# A helical minibinder against a Sel1 repeat protein

A phenylalanine projects from a loop of the target, a Sel1 repeat family protein from Gammaproteobacteria incertae sedis. Beside this loop lies a helical surface of aromatic and aliphatic side chains bordered by aspartates. All structures and outcomes described here are computed predictions, and none comes from an experiment.

Target sequence: MRYLLLLGLLLTSFAHAGGEPEFQIEQLQRQAIAGDAYAQLNLGAAFDNGFGVRRDHEQAFYWYRAAAEQGVAEAQFNLGHLYASGLGVPQSYRTAAEWLERAAEQGVVDAAYLLGVIHRDGLGVEPDFGVAHRWFSQAARGGQSDAVRALQALKVK

Starting binder, 87 residues: SEKKLKFAIDMAKINFRKGMKKIKKAAKKGSPAAKAKVKALLAQMKRTVKALKKAIDAYDDPDPKDPDDLKEFKKDVKKAEKILKAM

A model of the two together, with the target as the first chain:
Amino acid sequence: MRYLLLLGLLLTSFAHAGGEPEFQIEQLQRQAIAGDAYAQLNLGAAFDNGFGVRRDHEQAFYWYRAAAEQGVAEAQFNLGHLYASGLGVPQSYRTAAEWLERAAEQGVVDAAYLLGVIHRDGLGVEPDFGVAHRWFSQAARGGQSDAVRALQALKVK
Amino acid sequence: SEKKLKFAIDMAKINFRKGMKKIKKAAKKGSPAAKAKVKALLAQMKRTVKALKKAIDAYDDPDPKDPDDLKEFKKDVKKAEKILKAM
């Protein structure tokens, strides 16, 4: 019954919150409600990790989606991670791949690598080694060393 | 299935790499806010290790690739604990 529980696997890129923890949540919330995309990313990360708030993956999902819809690549990656993990949202590799694809198109190298894995192994999609090869190639060009190894494994000969 | 477990391990590797970079950056700042961030990241890493161990134990796979990766994750946790203690 134990599954690919990805609960707690998210190490967020709470990169630029910047503020002191105790009061930042209220200000961050005001900024996020006002539509600031990086405030939305950072508020999502705060709920995802429990920075200044009790950890809440449903709230993390809500705010990451808002930022991801505004084109924030890191939010698109994090949202894809929540869908792949089923954290705060019903698990879906197909939906995860859609968001990871947007992140990869913006140069998120790890998103391209995970897309290669999804298509190689047929996770929520039909397996397609051609698609996997293209995503691994993109990740490898971006410096993802696991993608280089994955490309070699696909060639086999 | 095994492919889903392997995917979870790949995601954990990405997250641990990113998390360790953030922990090291926060350790250089040394502020109380930075220390709180390191504690939260470390707690998340520990939860990940526990979840992966449970998934591996429940899977009963005769040739799991996960034992070596699980050992590496545990090494990262110990490194992060040393960094936190030094802060």
């Amino acid at each position: 019954m134990r599954y690919l529980l990805l609960l707690g696997l998210l190490l967020t890129s709470f990169a630029h919150a910047g503020g002191e923890p105790e009061f930042q949540i209220e200000q961050l919330q005001r900024q996020a409600i006002a539509g600031d995309a990086y405030a939305q990313l950072n508020l999502g990360a705060a709920f995802d990790n429990g920075f200044g708030v009790r950890r809440d993956h449903e709230q993390a999902f809500y705010w990451y989606r808002a930022a991801a819809e505004q084109g924030v690549a890191e939010a698109q990656f994090n949202l894809g991670h929540l869908y792949a993990s089923g954290l705060g949202v019903p698990q879906s590799y197909r939906t995860a791949a859609e968001w990871l694809e947007r992140a990869a198109e913006q140069g998120v190298v790890d998103a391209a690598y995970l897309l290669g894995v999804i298509h190689r192994d047929g996770l929520g999609v039909e397996p397609d080694f051609g698609v996997a090869h293209r995503w691994f190639s993109q990740a490898a060009r971006g410096g993802q060393s696991d993608a280089v190894r994955a490309l070699q494994a696909l060639k086999v000969k | 299935s095994e492919k889903k477990l392997k995917f979870a391990i790949d995601m954990a590797k990405i997250n641990f790499r990113k998390g360790m970079k953030k922990i090291k950056k926060a350790a250089k700042k040394g502020s109380p806010a930075a220390k709180a961030k390191v504690k939260a990241l470390l707690a998340q890493m520990k939860r990940t290790v526990k979840a992966l161990k449970k998934a591996i134990d429940a899977y009963d796979d005769p040739d799991p690739k996960d034992p070596d990766d699980l050992k590496e994750f545990k090494k990262d946790v110990k490194k992060a604990e040393k960094i936190l203690k030094a802060m």

Initially, helix 1 of the binder lays F7, M11 and I14 against the target's helices, while K37, A40 and L41 of helix 2 meet the loop phenylalanine, target F51. Each mutant is made from, and compared with, the best design so far, called the incumbent. Substitutions always refer to the binder.

## The periphery and the two binder helices

A58P is predicted to be neutral. Neither alanine nor proline at this helix 2 position makes a lasting contact with the target. Proline usually disrupts a helix, but no cost is apparent here, and the starting design remains the incumbent.

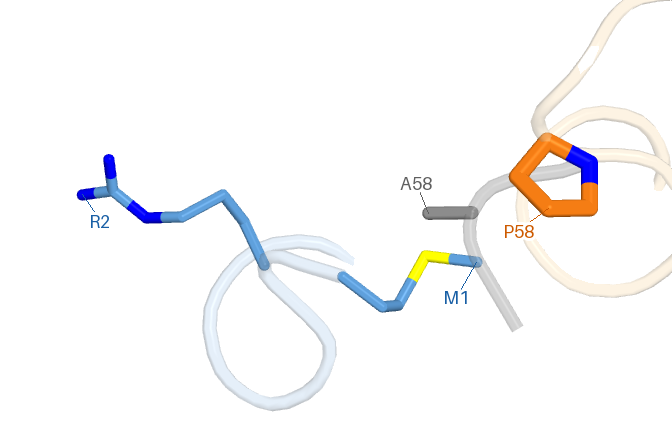
A58P is shown near target M1 and R2, with the old side chain in gray, the new one in orange and target residues in blue. Dashes in these pictures mark polar contacts in a single prediction; some don't hold up in repeat predictions, and the text doesn't count them.

K22P also leaves predicted affinity essentially unchanged and is not retained. The helix 1 lysine only grazes target F14 and A15, so proline has little contact to forfeit. The pose shifts, and binder L41 gains packing against target L11 without a net benefit.

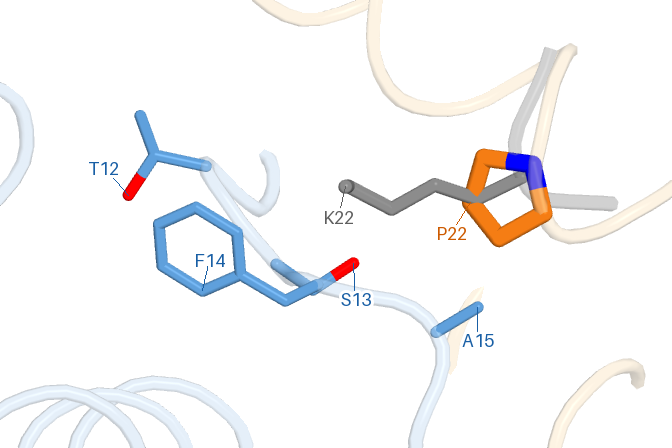
K22P is shown with target T12, S13, F14 and A15.

F7Y/N15Y/L41M/L52I is predicted to weaken binding and is discarded. Binder F7 sits among target A84, Y93, L114, V117, I118 and L123; tyrosine keeps most of this packing but loses V117, and its hydroxyl may suit such nonpolar surroundings poorly. Y15 gives up the asparagine's hydrogen bond to target H81, M41 only brushes target F51, and binder M11 loses target A84. Position 52 stays out of contact. The decline cannot be assigned to any one substitution.

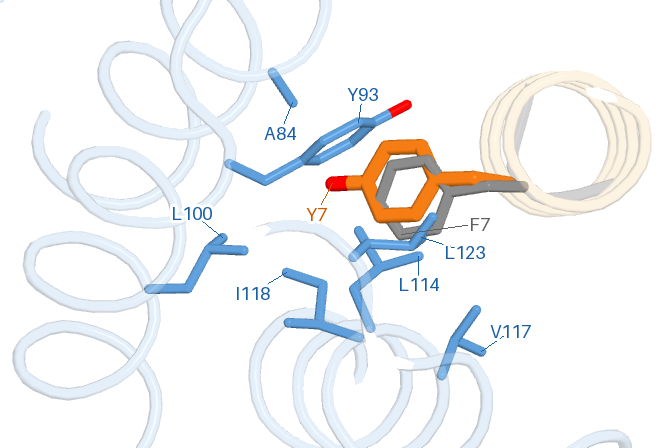
F7Y is shown among target A84, Y93, L100, L114, V117, I118 and L123.

On its own, L52Q is predicted to be harmless. Neither side chain at this helix 2 position engages the target. A shift in pose lets binder K29 form a salt bridge with target E20, but this brings no clear advantage and the incumbent stands.

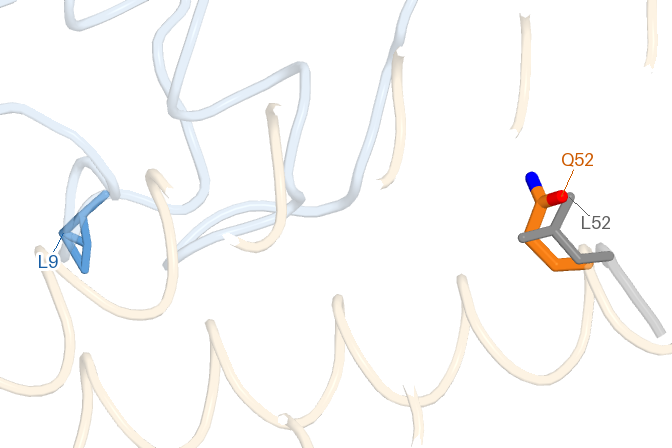
L52Q is shown near target L9.

With I14V/F16K/R47E/A55M, predicted affinity decreases sharply. V14 preserves the isoleucine's packing on target D110 and L114 and adds Y113, while K16 gains a glancing contact with target F14. E47 removes a like-charge pairing with target R55, but also the packing against it, and M55 settles on target L6. Binder K13 gains a salt bridge to target D146 as binder K18 loses one to D110. These mixed changes do not readily explain so large a loss, and the mutant is dropped.

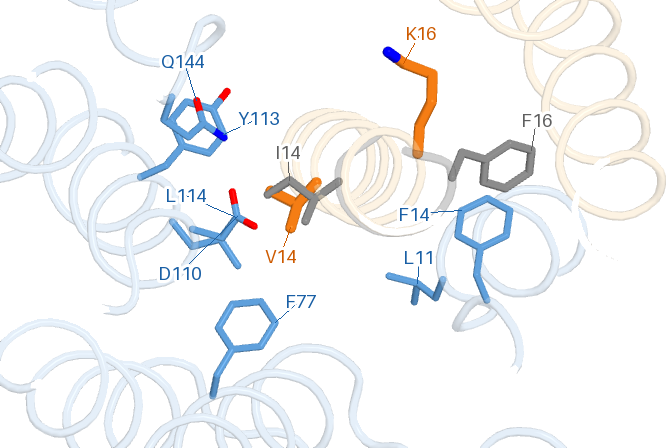
I14V and F16K are shown with target L11, F14, F77, D110, Y113, L114 and Q144.

## Helix 1 and the target's helical surface

A8K is predicted to be beneficial, and this mutant becomes the incumbent. Position 8 makes no persistent target contact as either alanine or lysine, so its contacts do not account for the gain. The pose shifts, which suggests an indirect effect on how the binder sits.

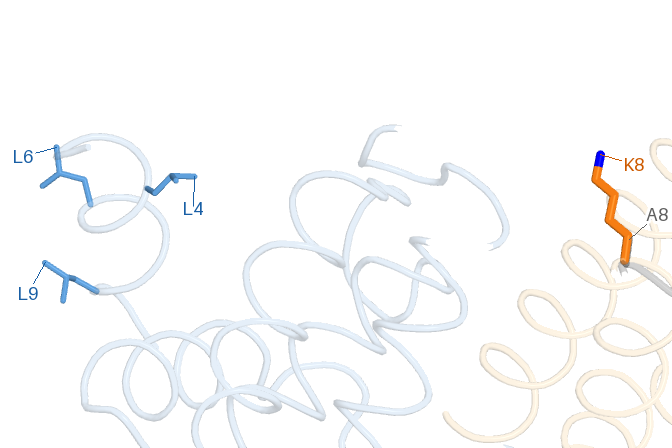
A8K is shown near target L4, L6 and L9.

M11T is predicted to be deleterious and is rejected. In the incumbent, the methionine packs against both target H81 and L114, whereas threonine reaches only H81. The hydrogen bond from binder N15 to H81 also disappears. A short, polar, β-branched side chain probably cannot span this patch as the long, flexible methionine does.

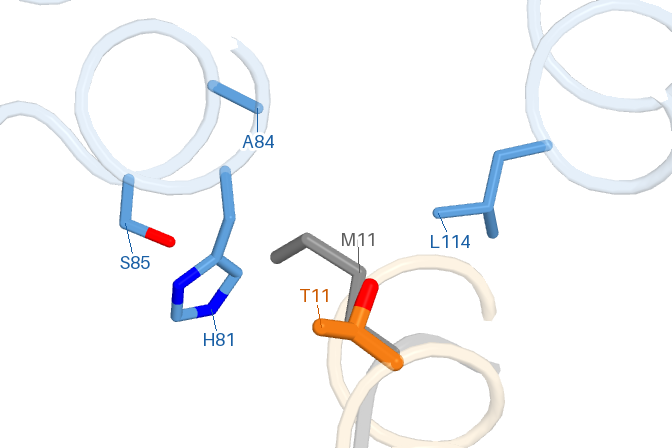
M11T is shown with target H81, A84, S85 and L114.

Predicted affinity holds steady with R17M, which is not carried forward. The arginine forms a salt bridge with target D110, and methionine makes no stable contact in its place. That ion pair therefore seems to contribute little, as is common for charges near solvent.

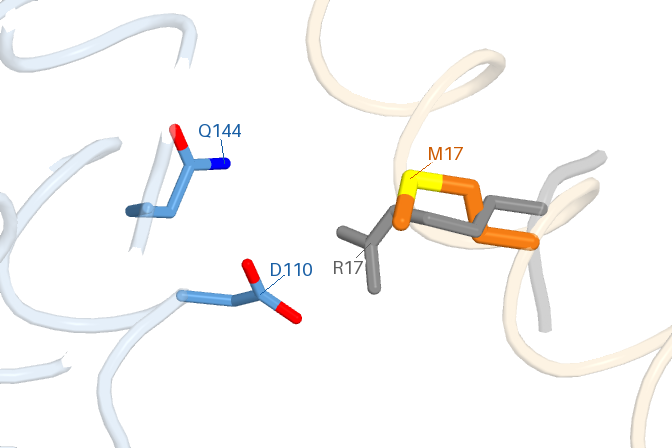
R17M is shown with target D110 and Q144.

F7M/M11L/I14A/R17Y is predicted to be severely harmful and is set aside. The mutant cannot be placed on the target with confidence, so its contacts are unknown. It replaces the ring at position 7, the methionine at 11 and the isoleucine at 14, all of which pack on target L114, and removes the R17 salt bridge to target D110. Disturbing this whole hydrophobic row is a plausible cause, although the individual effects are not separated.

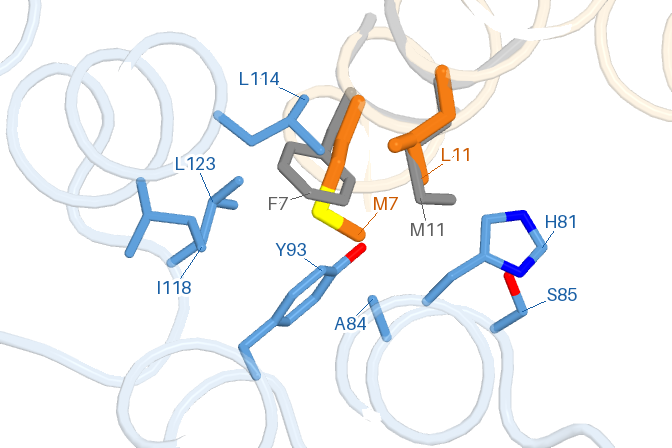
F7M and M11L are laid onto the incumbent's pose, with target H81, A84, S85, Y93, L114, I118 and L123.

## The F51 loop and the polar margins

A40W is predicted to weaken binding greatly and is not kept. The helix 2 alanine rests against target F51. Tryptophan retains that contact and reaches target F14 and N49, but the pose shifts: binder K37 and L41 both lose F51, and binder N15 loses its hydrogen bond to target H81. The indole appears too bulky for a place where a methyl group lets the helix approach closely.

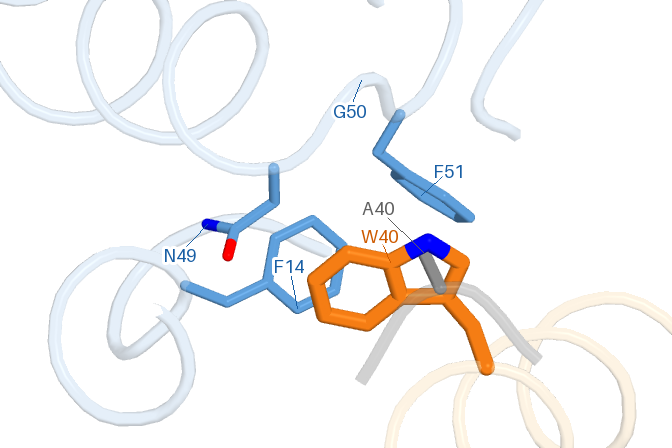
A40W is shown with target F14, N49, G50 and F51.

A33E has no appreciable effect on predicted affinity, and the incumbent is unchanged. This helix 2 alanine lies against target E20 and E22, while glutamate makes no lasting contact. Like charges may keep it away, but the lost packing seems dispensable.

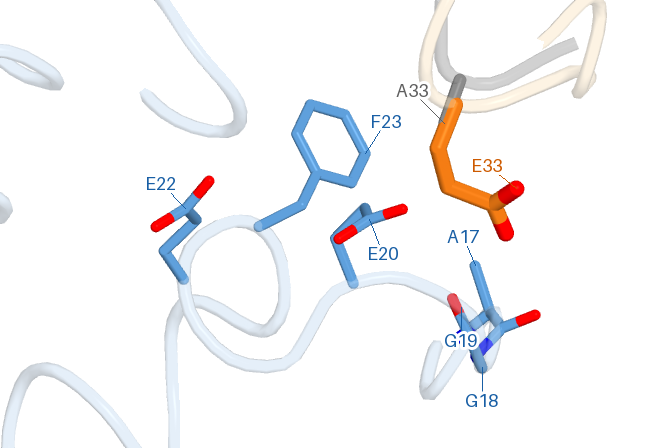
A33E is shown beside target A17, G18, G19, E20, E22 and F23.

K18I is predicted to be neutral and is not adopted. A salt bridge from helix 1 to target D110 gives way to a faint touch by the isoleucine. As with binder R17, this charge appears individually expendable.

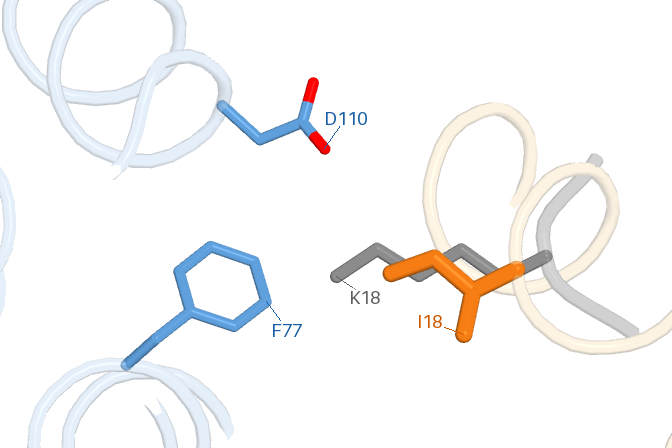
K18I is shown with target F77 and D110.

Returning to helix 2, A33S is predicted to be harmless, and alanine stays. Serine just skims target E20 and loses E22. Together with the glutamate result, this suggests that the interface depends little on position 33.

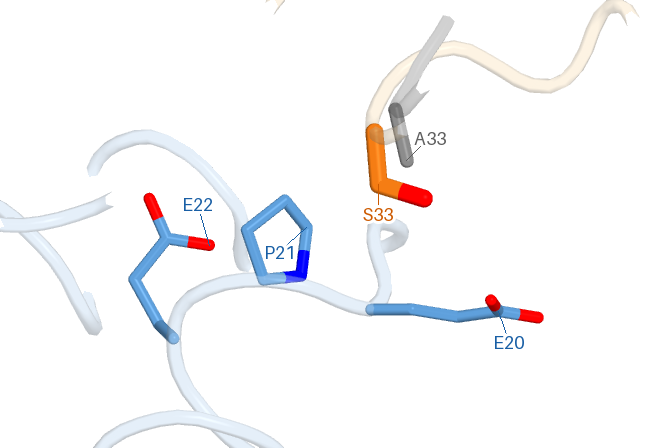
A33S is shown with target E20, P21 and E22.

## Around target H81, Y93 and Y113

Predicted affinity increases with K4E/D10A/N15L/R17K, which becomes the incumbent. E4 packs on target Y93 as the lysine does. A10 loses the aspartate's hydrogen bond to target Y113 but still packs on that residue, and L15 exchanges a hydrogen bond to target H81 for packing. K17 does not maintain the salt bridge to target D110, while binder K13 gains one to D146. Nonpolar side chains may be cheaper to bury against these rings, but no substitution can be credited alone. The K13 bridge is no guarantee, since it also appears in I14V/F16K/R47E/A55M.

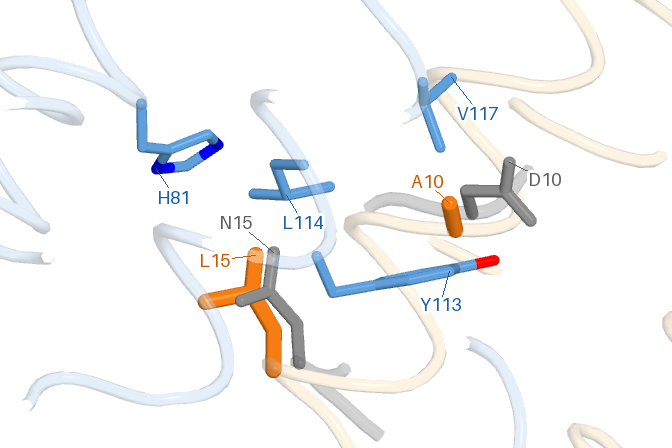
D10A and N15L are shown with target H81, Y113, L114 and V117.

E4K/A10S/G30N/S31N is predicted to neither strengthen nor weaken binding, and is not retained. The restored K4 still packs on target Y93, and S10 recovers a hydrogen bond to target Y113 while keeping the packing. Binder loop positions 30 and 31 remain out of contact. Unless opposing effects cancel, neither the charge at position 4 nor this hydrogen bond matters much.

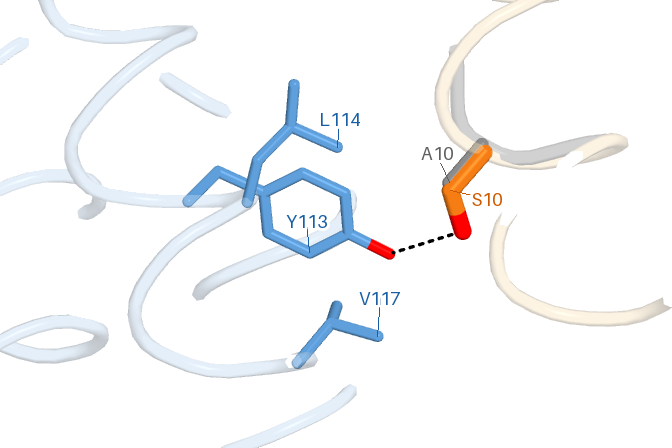
A10S is shown with target Y113, L114 and V117.

## The complete interface

The best design overall carries K4E/A8K/D10A/N15L/R17K. It is predicted to bind far more strongly than the starting design, and its interface is modelled with confidence.

Final binder: SEKELKFKIAMAKILFKKGMKKIKKAAKKGSPAAKAKVKALLAQMKRTVKALKKAIDAYDDPDPKDPDDLKEFKKDVKKAEKILKAM

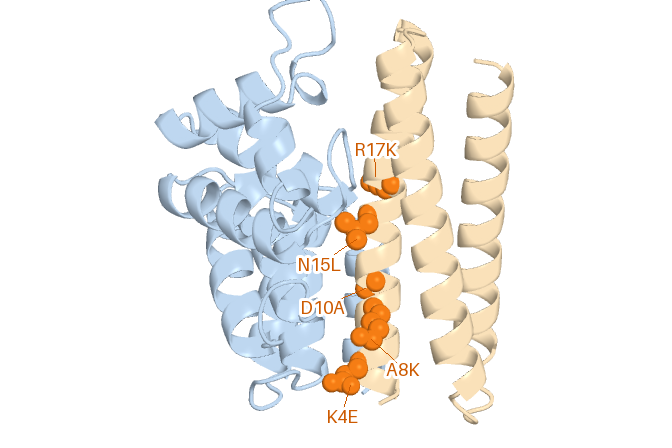
The final complex is shown with the target in pale blue, the binder in pale orange and side chains that differ from the start as orange spheres.

The predictions favor a hydrophobic row on binder helix 1: phenylalanine at 7 in the pocket of target A84, Y93, L114, V117, I118 and L123, a long methionine at 11 across target H81 and L114, and isoleucine at 14 against target F77, D110 and L114. Only position 11 is tested alone. Alanine or serine at 10 suits target Y113, and leucine at 15 fits against target H81, although both findings come from combined substitutions. Lysine at 8 is favored for reasons the contacts leave open.

On helix 2, the predictions favor a small residue at 40, with binder K37 and L41 closing around target F51. The individual salt bridges to target D110 appear optional, and binder positions 22, 33, 52 and 58 tolerate the changes tried. The changes to avoid are a short polar residue at 11, a bulky one at 40 and wholesale replacement of the hydrophobic row.